The starting design is an antibody Fv that sits across the helices of an MSMEG_0570 family nitrogen starvation response protein from Gammaproteobacteria. All structures and binding effects described here are computed, not measured.

Target sequence: MPSVNFTVKWPNGEQIQYYSPSTVIYKYLSMGQCYPSTQFLHQVENGLYAASERIRACYGFACSSAMDNLAMIKHQARLFELSPEDQITVIEMTNK

Starting design: VH: QVQLVQSGAEVKKPGASVKVSCKGSGYTFKKYYMHWVRQAPGQRLEWIGEIFPLFSSAKYNQKFKGRVTLTVDISASTAYMELSSLRSEDTAVYYCAREAAGIDLGNAFDIWGQGTLVTVSS VL: DVVMTQSPLSLPVTPGEPASISCRSSQSLLNVLLIYSLNWYLQKPGQSPQLLIYGASNRFSGVPDRFSGSGSGTDFTLKISRVEAEDVGVYYCMQALGSPYTFGQGTKVEIK

Structure prediction before any mutation:
């Protein structure tokens, strides 16, 4: 099952790469898309929950990578003290 | 199984320091916030502080101003809380707790250690 | 600091009957994602706390459906539709909107 690296440009200009264990993340995020912070956080969460469920359904065992990446995204959002108006850009999505 | 296991009970004299450990297993330790909370006998839960292990980035309840230090050893998947200049009022059970991953969970604590009783008496 | 106030502080209940616990905050707990940063924990006798409800109204994984949370703004409620013997313990609300995170006084639920 292919996985996806996706790179996020945060409002402070930092670019951080995250990982989805499933290509289902493409249903939730689009390369080049700029999102309001609240929309990005909801969509990336739903995407990573779906990726986690896809791995469990396909392989029958827990894979922590989706939840680990969600925890990292949550940490970055807290650190950057986002407001609803802040913009977050998905600048790259590549299959692994 | 995700689990937090804390060090054993401690008896200390006033003015001493205590260092409580919390070992995480079953998850990627460095990528989750760890919180510390205490409960004095008959009292409510009281938040002490938080640390993000990957960057050793800590934030503290100002009520403990300068007396508490949170650290981690990522290679051992272990968090530490050190409380100095102990007073009898510091007698409490000290818990570590992991912050849940989900953004919709906010900063809820989904896994708790078993607690460590620290008794401060002369 | 956000002050959290629970009532009642003691709640003796007959098994099978409902229970209701109130929690009020000194300020709105709505965060920037439009989620109420209000969580409920149960501390059973001799145990560490366990998460019951997050975001004011969402049951955590594995929590029985007899537990429900509601509320908005500054006023929140935890309900147990039919109290069972295993539900005894102290219930805490916690705000996680901002540091320092703060807890209510606790509500001791016990079988009478």
């Amino acid at each position: 099952m292919p996985s996806v690296n996706f790179t996020v440009k945060w409002p402070n200009g930092e670019q951080i790469q995250y990982y989805s264990p499933s290509t289902v993340i493409y249903k939730y995020l689009s390369m080049g898309q700029c999102y309001p912070s609240t929309q990005f956080l909801h969509q990336v969460e739903n995407g990573l929950y779906a990726a986690s469920e896809r791995i469990r359904a396909c392989y029958g065992f827990a894979c922590s990578s989706a939840m680990d990446n969600l925890a990292m995204i949550k940490h970055q959002a807290r650190l950057f003290e986002l407001s609803p108006e802040d913009q977050i850009t998905v600048i790259e999505m590549t299959n692994k | 199984q995700v689990q937090l296991v804390q060090s054993g009970a401690e008896v200390k004299k006033p003015g001493a320091s205590v260092k409580v450990s919390c070992k995480g297993s079953g998850y990627t330790f460095k990528k989750y916030y760890m919180h510390w909370v205490r409960q004095a006998p008959g009292q409510r839960l009281e938040w002490i502080g938080e640390i993000f292990p990957l960057f050793s980035s800590a934030k503290y309840n100002q009520k403990f101003k300068g007396r508490v230090t949170l650290t981690v050893d990522i290679s051992a998947s272990t968090a530490y809380m050190e409380l100095s200049s102990l007073r009898s009022e510091d007698t409490a059970v000290y818990y570590c707790a992991r912050e849940a991953a989900g953004i919709d969970l906010g900063n809820a604590f989904d896994i708790w250690g078993q607690g460590t009783l620290v008794t401060v008496s002369s | 600091d956000v002050v959290m106030t629970q009532s009642p502080l003691s709640l003796p209940v007959t098994p099978g009957e409902p229970a209701s616990i109130s929690c009020r905050s000194s300020q709105s707990l709505l965060n920037v994602l439009l989620i109420y940063s209000l969580n409920w924990y149960l501390q059973k006798p001799g145990q560490s706390p366990q998460l019951l409800i997050y975001g004011a109204s969402n049951r955590f994984s594995g929590v029985p459906d007899r537990f429900s949370g509601s509320g908005s703004g500054t006023d929140f409620t935890l309900k147990i539709s039919r109290v069972e013997a295993e539900d005894v313990g102290v219930y805490y609300c916690m705000q996680a909107l901002g540091s320092p995170y703060t807890f209510g006084q606790g509500t001791k639920v016990e079988i009478k």

Numbering is sequential along each chain, and residues without a chain label belong to the target. Heavy-chain CDR-H1 lies over D68, CDR-H2 covers M72 and H75, and CDR-H3 spans E45 to K74. Heavy-chain E50 and E99 form salt bridges with R78, while light-chain CDR-L1 meets T38, L41 and the loop residue P84.

## Trial 1

For heavy-chain F52P, the prediction is far worse binding. The phenylalanine rests against H75, and the variant has no reliable pose. Proline may both remove that contact and distort CDR-H2.

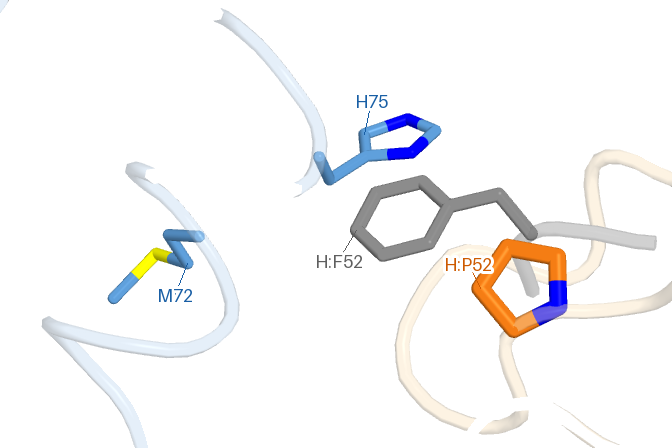
Heavy-chain F52P near M72 and H75, with the old side chain gray, the new orange and target residues blue. Here and below, any dashes link polar atoms that lie close in one sampled model; the discussion ignores those that don't recur across predictions.

## Trial 2

With heavy-chain F52L/F55L/G106A, the modelled hold on the target loosens. Both leucines touch H75, but heavy-chain position 106 loses its backbone hydrogen bond to K74. The pose shifts, and CDR-H1 gives up its hydrogen bonds to D68, losses that new contacts apparently do not repay.

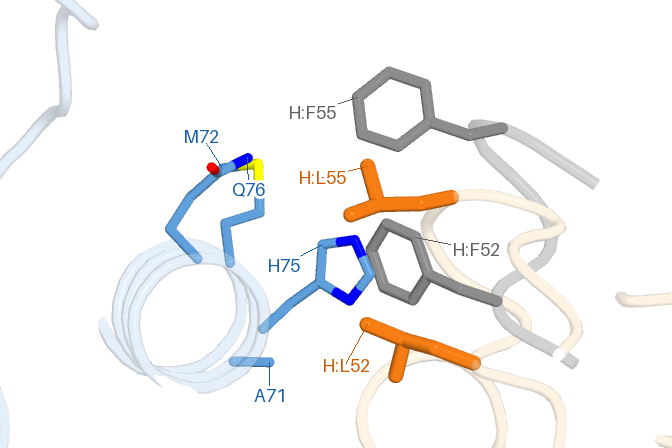
Heavy-chain F52L/F55L near A71, M72, H75 and Q76.

## Trial 3

Given heavy-chain G102F, the binder is expected to bind about as before, so the starting design stays. The backbone bond to K74 survives and the ring reaches Y49 and M67, but its neighbours lose packing against A71 and E45, perhaps cancelling the gain.

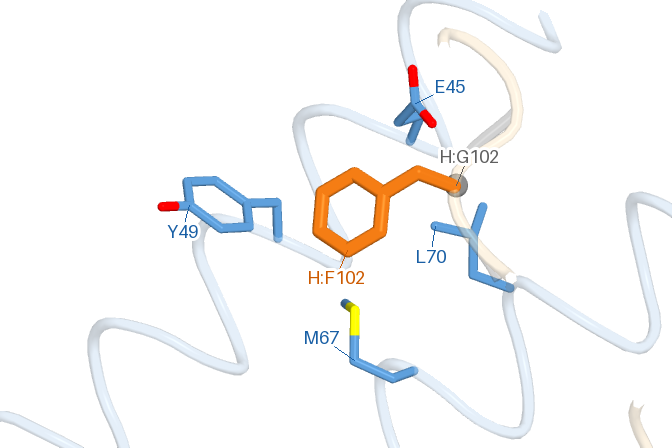
Heavy-chain G102F near E45, Y49, M67 and L70.

## Trial 4

Light-chain V32L seems binding-neutral in the model and is not kept. Leucine, like valine, lies against P84 alone. A new hydrogen bond from light-chain Y101 to R78 brings no evident benefit.

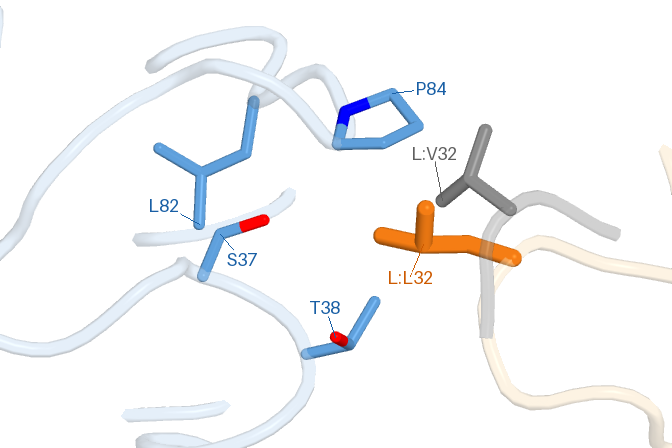
Light-chain V32L near T38, L82 and P84.

## Trial 5

Light-chain V32F improves predicted affinity and becomes the running best. The ring keeps P84 and adds T38 and S83, bridging helix and loop. The bond from light-chain Y101 to R78 appears here as it does with leucine, so broader packing is the likelier cause.

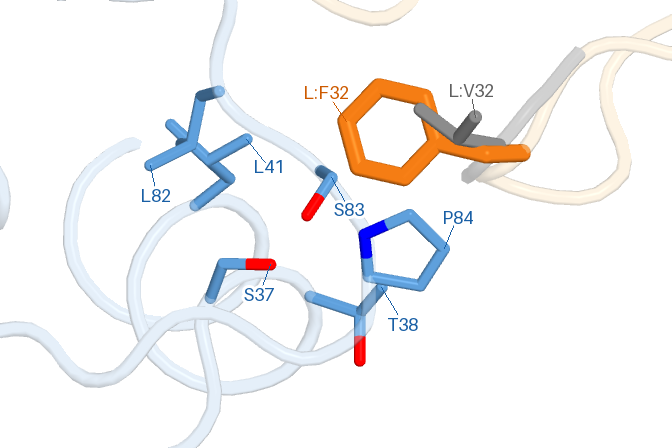
Light-chain V32F near T38, S83 and P84.

## Trial 6

For the heavy-chain T28K/D104Q/N107Y variant, computed affinity declines. The original residues hydrogen-bond to D68, Y49 and R78, respectively. Their replacements still touch the target but lose these bonds, suggesting that bulk is a poor substitute for well-placed polar groups.

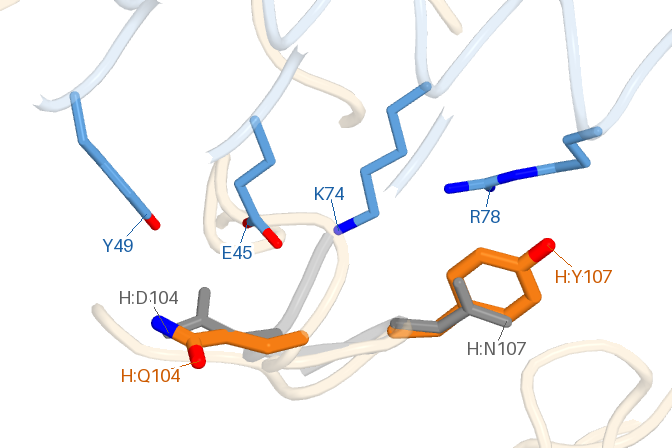
Heavy-chain D104Q/N107Y near E45, Y49, K74 and R78.

## Trial 7

For heavy-chain Y32L/G106S with light-chain F32Y, the prediction is worse binding. The heavy-chain mutations remove hydrogen bonds to D68 and K74. The light-chain tyrosine gains L41, L82 and a backbone bond to T38 but leaves P84. No single mutation can be blamed.

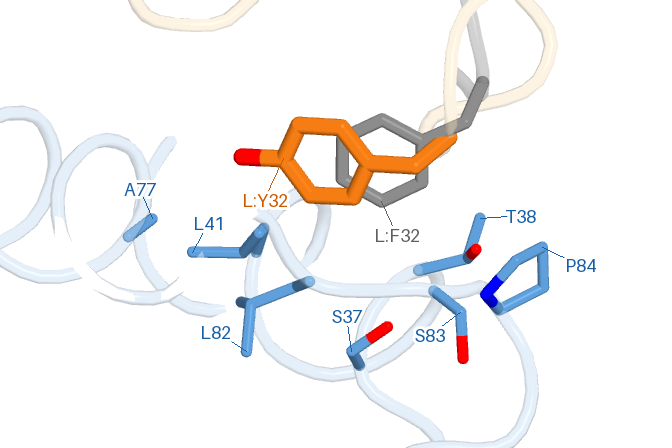
Light-chain F32Y near T38, L41, L82 and P84.

## Trial 8

With heavy-chain K30R, the predicted hold on the target loosens. Neither lysine nor arginine touches the target consistently, so the contacts do not explain the result.

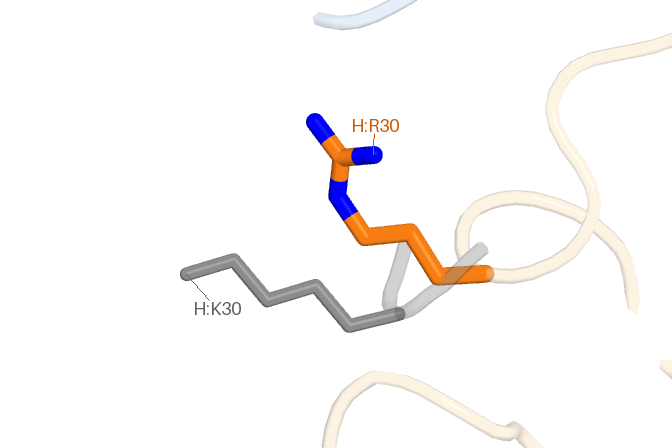
Heavy-chain K30R, with no target residue close enough to draw.

## Trial 9

Given heavy-chain E99D/N107Y and light-chain F32E, the binder is expected to bind far worse. No dependable pose emerges. Aspartate may be too short to keep the salt bridges to K74 and R78, tyrosine may forfeit the hydrogen bond to R78, and glutamate puts charge where a ring covered P84.

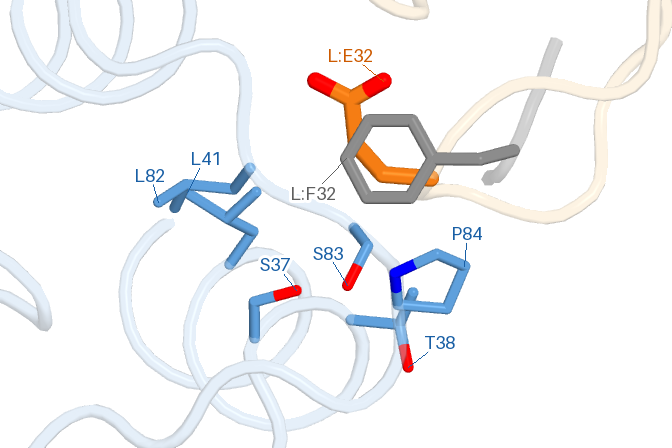
Light-chain F32E near T38, S83 and P84.

## Trial 10

Heavy-chain F52R/S57T/G102Q seems to hurt modelled binding severely, leaving the pose uncertain. Heavy-chain F52 lies against M72, H75 and L79 in the running best, a largely nonpolar patch that probably suits arginine poorly. The other mutations may contribute.

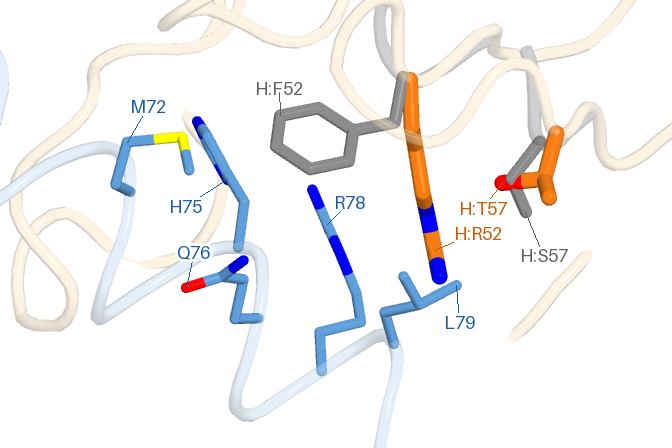
Heavy-chain F52R/S57T near M72, H75 and L79, with the variant superposed on the earlier pose.

## Trial 11

Heavy-chain K30R/A101F/G102E improves predicted affinity and is carried forward. Where alanine touched only A71, phenylalanine also covers L70 and K74 and makes a backbone bond to K74. The glutamate loses glycine's bond to K74 and merely grazes the target.

The pose shifts, and heavy-chain T28 and Y32 lose their bonds to D68, while the arginine forms a salt bridge with D68 and a hydrogen bond to S64. Since heavy-chain K30R alone is unfavorable, these contacts probably depend on the new pose.

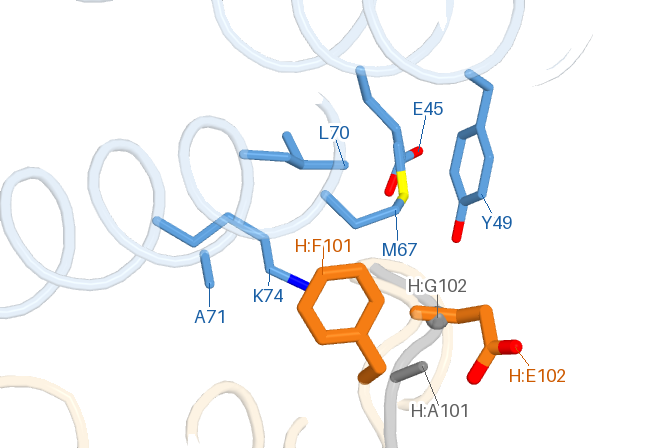
Heavy-chain A101F/G102E near L70, A71 and K74, with the earlier binder superposed on the variant's pose.

## Trial 12

For the heavy-chain Y33R/E50D/L54I variant, computed affinity declines sharply, and the binder cannot be placed reliably. The original tyrosine engages H75 and R78, the glutamate pairs with R78, and the leucine touches M72. A positive charge and a shorter acid beside R78 plausibly disrupt this arrangement.

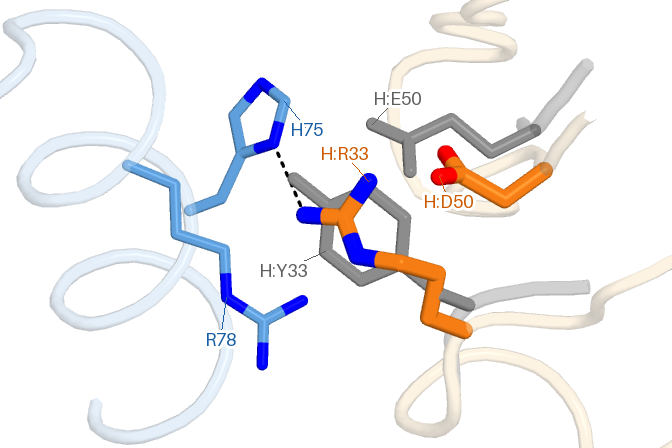
Heavy-chain Y33R/E50D near H75 and R78.

## Trial 13

For heavy-chain F55L/I103L with light-chain L34F, the prediction is better binding, and all three join the running best. Heavy-chain L55 keeps M72 but releases H75, while heavy-chain L103 trades H42 for L41. Light-chain F34 adds T38 to its contact with P84. Fuller nonpolar coverage around T38 and L41 may explain the gain, though no mutation is tested alone.

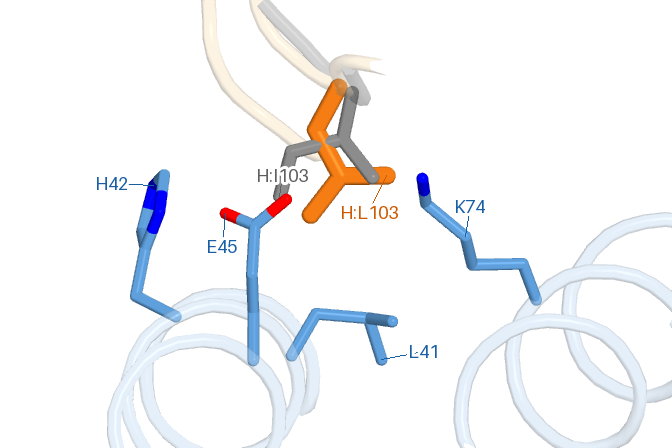
Heavy-chain I103L near L41, H42, E45 and K74.

## Trial 14

With light-chain F32I/F34G/G98H, the modelled hold loosens. Isoleucine keeps the loop contacts and a backbone bond to T38 but no longer packs against S37 or T38. Glycine abandons T38 and P84, and histidine makes no lasting contact. Removing both rings probably leaves this patch too thinly covered.

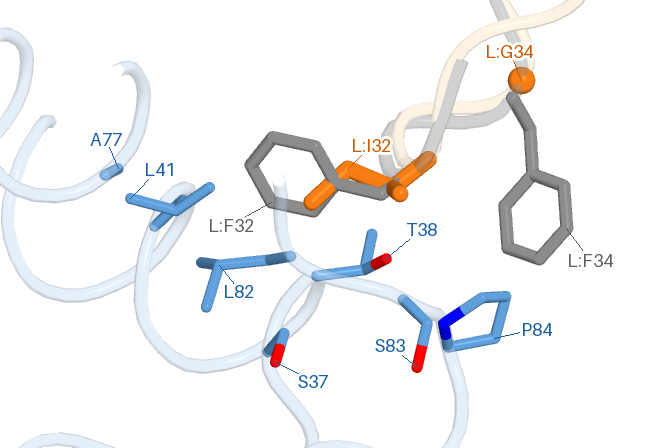
Light-chain F32I/F34G near S37, T38, L41 and P84.

## Trial 15

Given heavy-chain L54N/E102T/L103Q, the binder is expected to bind far worse, and its pose is unresolved. Heavy-chain L54 normally covers D68 and M72, and heavy-chain L103 covers L41, E45 and K74. Polar amides are probably costly to bury in their place.

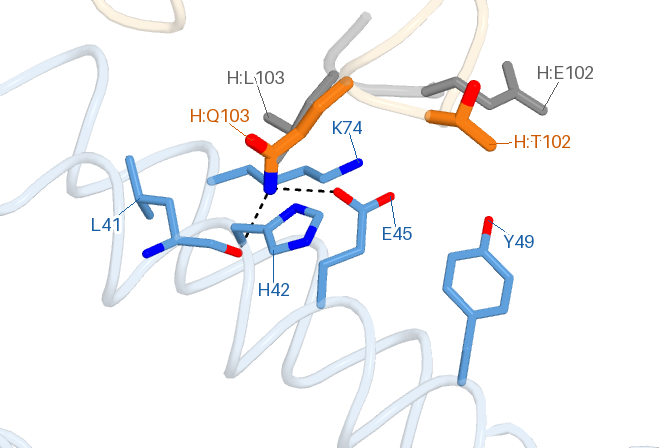
Heavy-chain E102T/L103Q near L41, E45, Y49 and K74.

## Trial 16

Heavy-chain F101D/L103F with light-chain F32V seems to hurt predicted binding severely. Aspartate keeps the backbone bond to K74 but none of the ring's packing against L70, A71 and K74. Heavy-chain F103 loses E45, and light-chain V32 loses packing against S37 and T38. The surviving backbone bonds apparently cannot compensate.

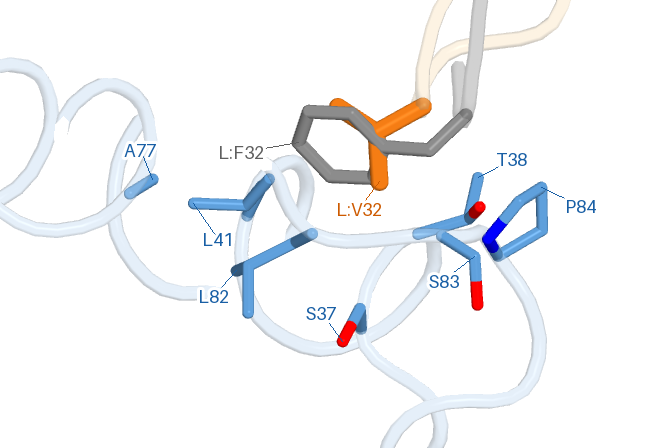
Light-chain F32V near S37, T38, L41 and P84.

## Trial 17

Heavy-chain Y32H/F101R with light-chain F32L greatly weakens computed affinity, and no trustworthy pose remains. Heavy-chain Y32 has no stable contact in the running best, so loss of the two well-packed phenylalanines is the likelier cause, with arginine bringing positive charge toward K74.

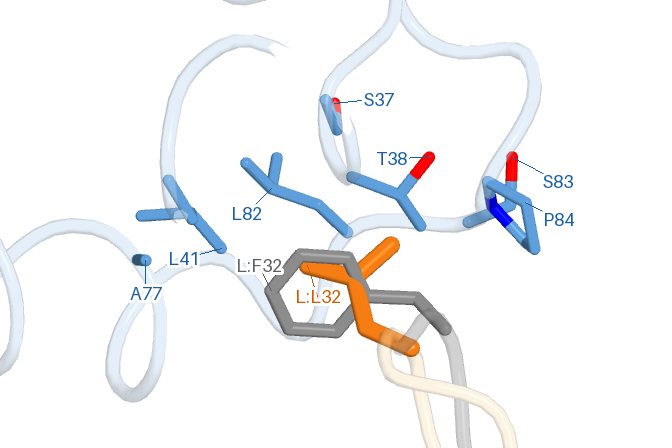
Light-chain F32L near T38, L41, L82 and P84.

## Trial 18

For the heavy-chain K31Q variant, predicted affinity improves, and the mutation is kept. Lysine only brushes M67 and A71, whereas glutamine lies against M67 and D68 and hydrogen-bonds to D68 and the S64 backbone. Heavy-chain F101 also gains M67. The shorter amide appears to fit this helix surface better.

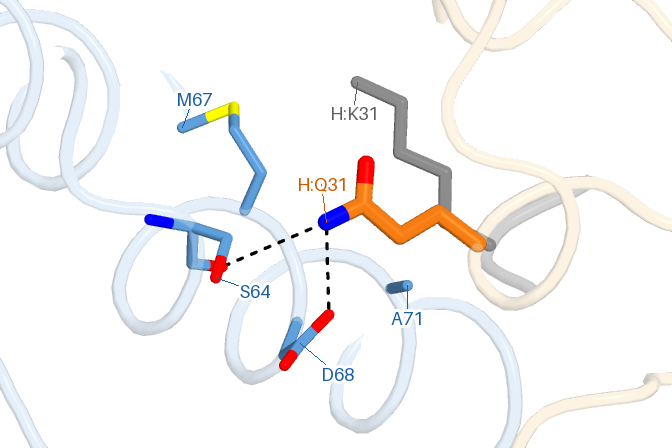
Heavy-chain K31Q near S64, M67, D68 and A71.

## The resulting design

The overall best carries heavy-chain K30R/K31Q/F55L/A101F/G102E/I103L and light-chain V32F/L34F. It is predicted to bind far better than the starting design, with a confidently modelled interface.

Final design: VH: QVQLVQSGAEVKKPGASVKVSCKGSGYTFRQYYMHWVRQAPGQRLEWIGEIFPLLSSAKYNQKFKGRVTLTVDISASTAYMELSSLRSEDTAVYYCAREAFELDLGNAFDIWGQGTLVTVSS VL: DVVMTQSPLSLPVTPGEPASISCRSSQSLLNFLFIYSLNWYLQKPGQSPQLLIYGASNRFSGVPDRFSGSGSGTDFTLKISRVEAEDVGVYYCMQALGSPYTFGQGTKVEIK

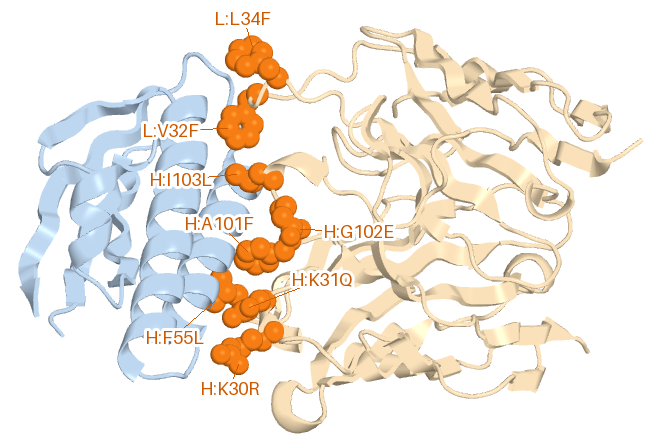
The final complex, with the target pale blue, the binder pale orange and mutated side chains as orange spheres.

The predictions favor phenylalanine on three patches: at heavy-chain 52 against M72 and H75, at heavy-chain 101 against M67, L70, A71 and K74, and at light-chain 32, alongside light-chain F34, between T38 and P84. Leucines at heavy-chain 54 and 103 extend the nonpolar cover over M72 and L41.

They also favor polar partners for the target's charges: heavy-chain R30 and Q31 at D68, given the shifted pose, and heavy-chain E50 and E99 at R78, supported by heavy-chain Y33. They disfavor proline at heavy-chain 52 and, on the evidence of combined mutations, smaller or charged replacements for these rings, amides in place of these leucines, and shorter acids or added positive charge near R78.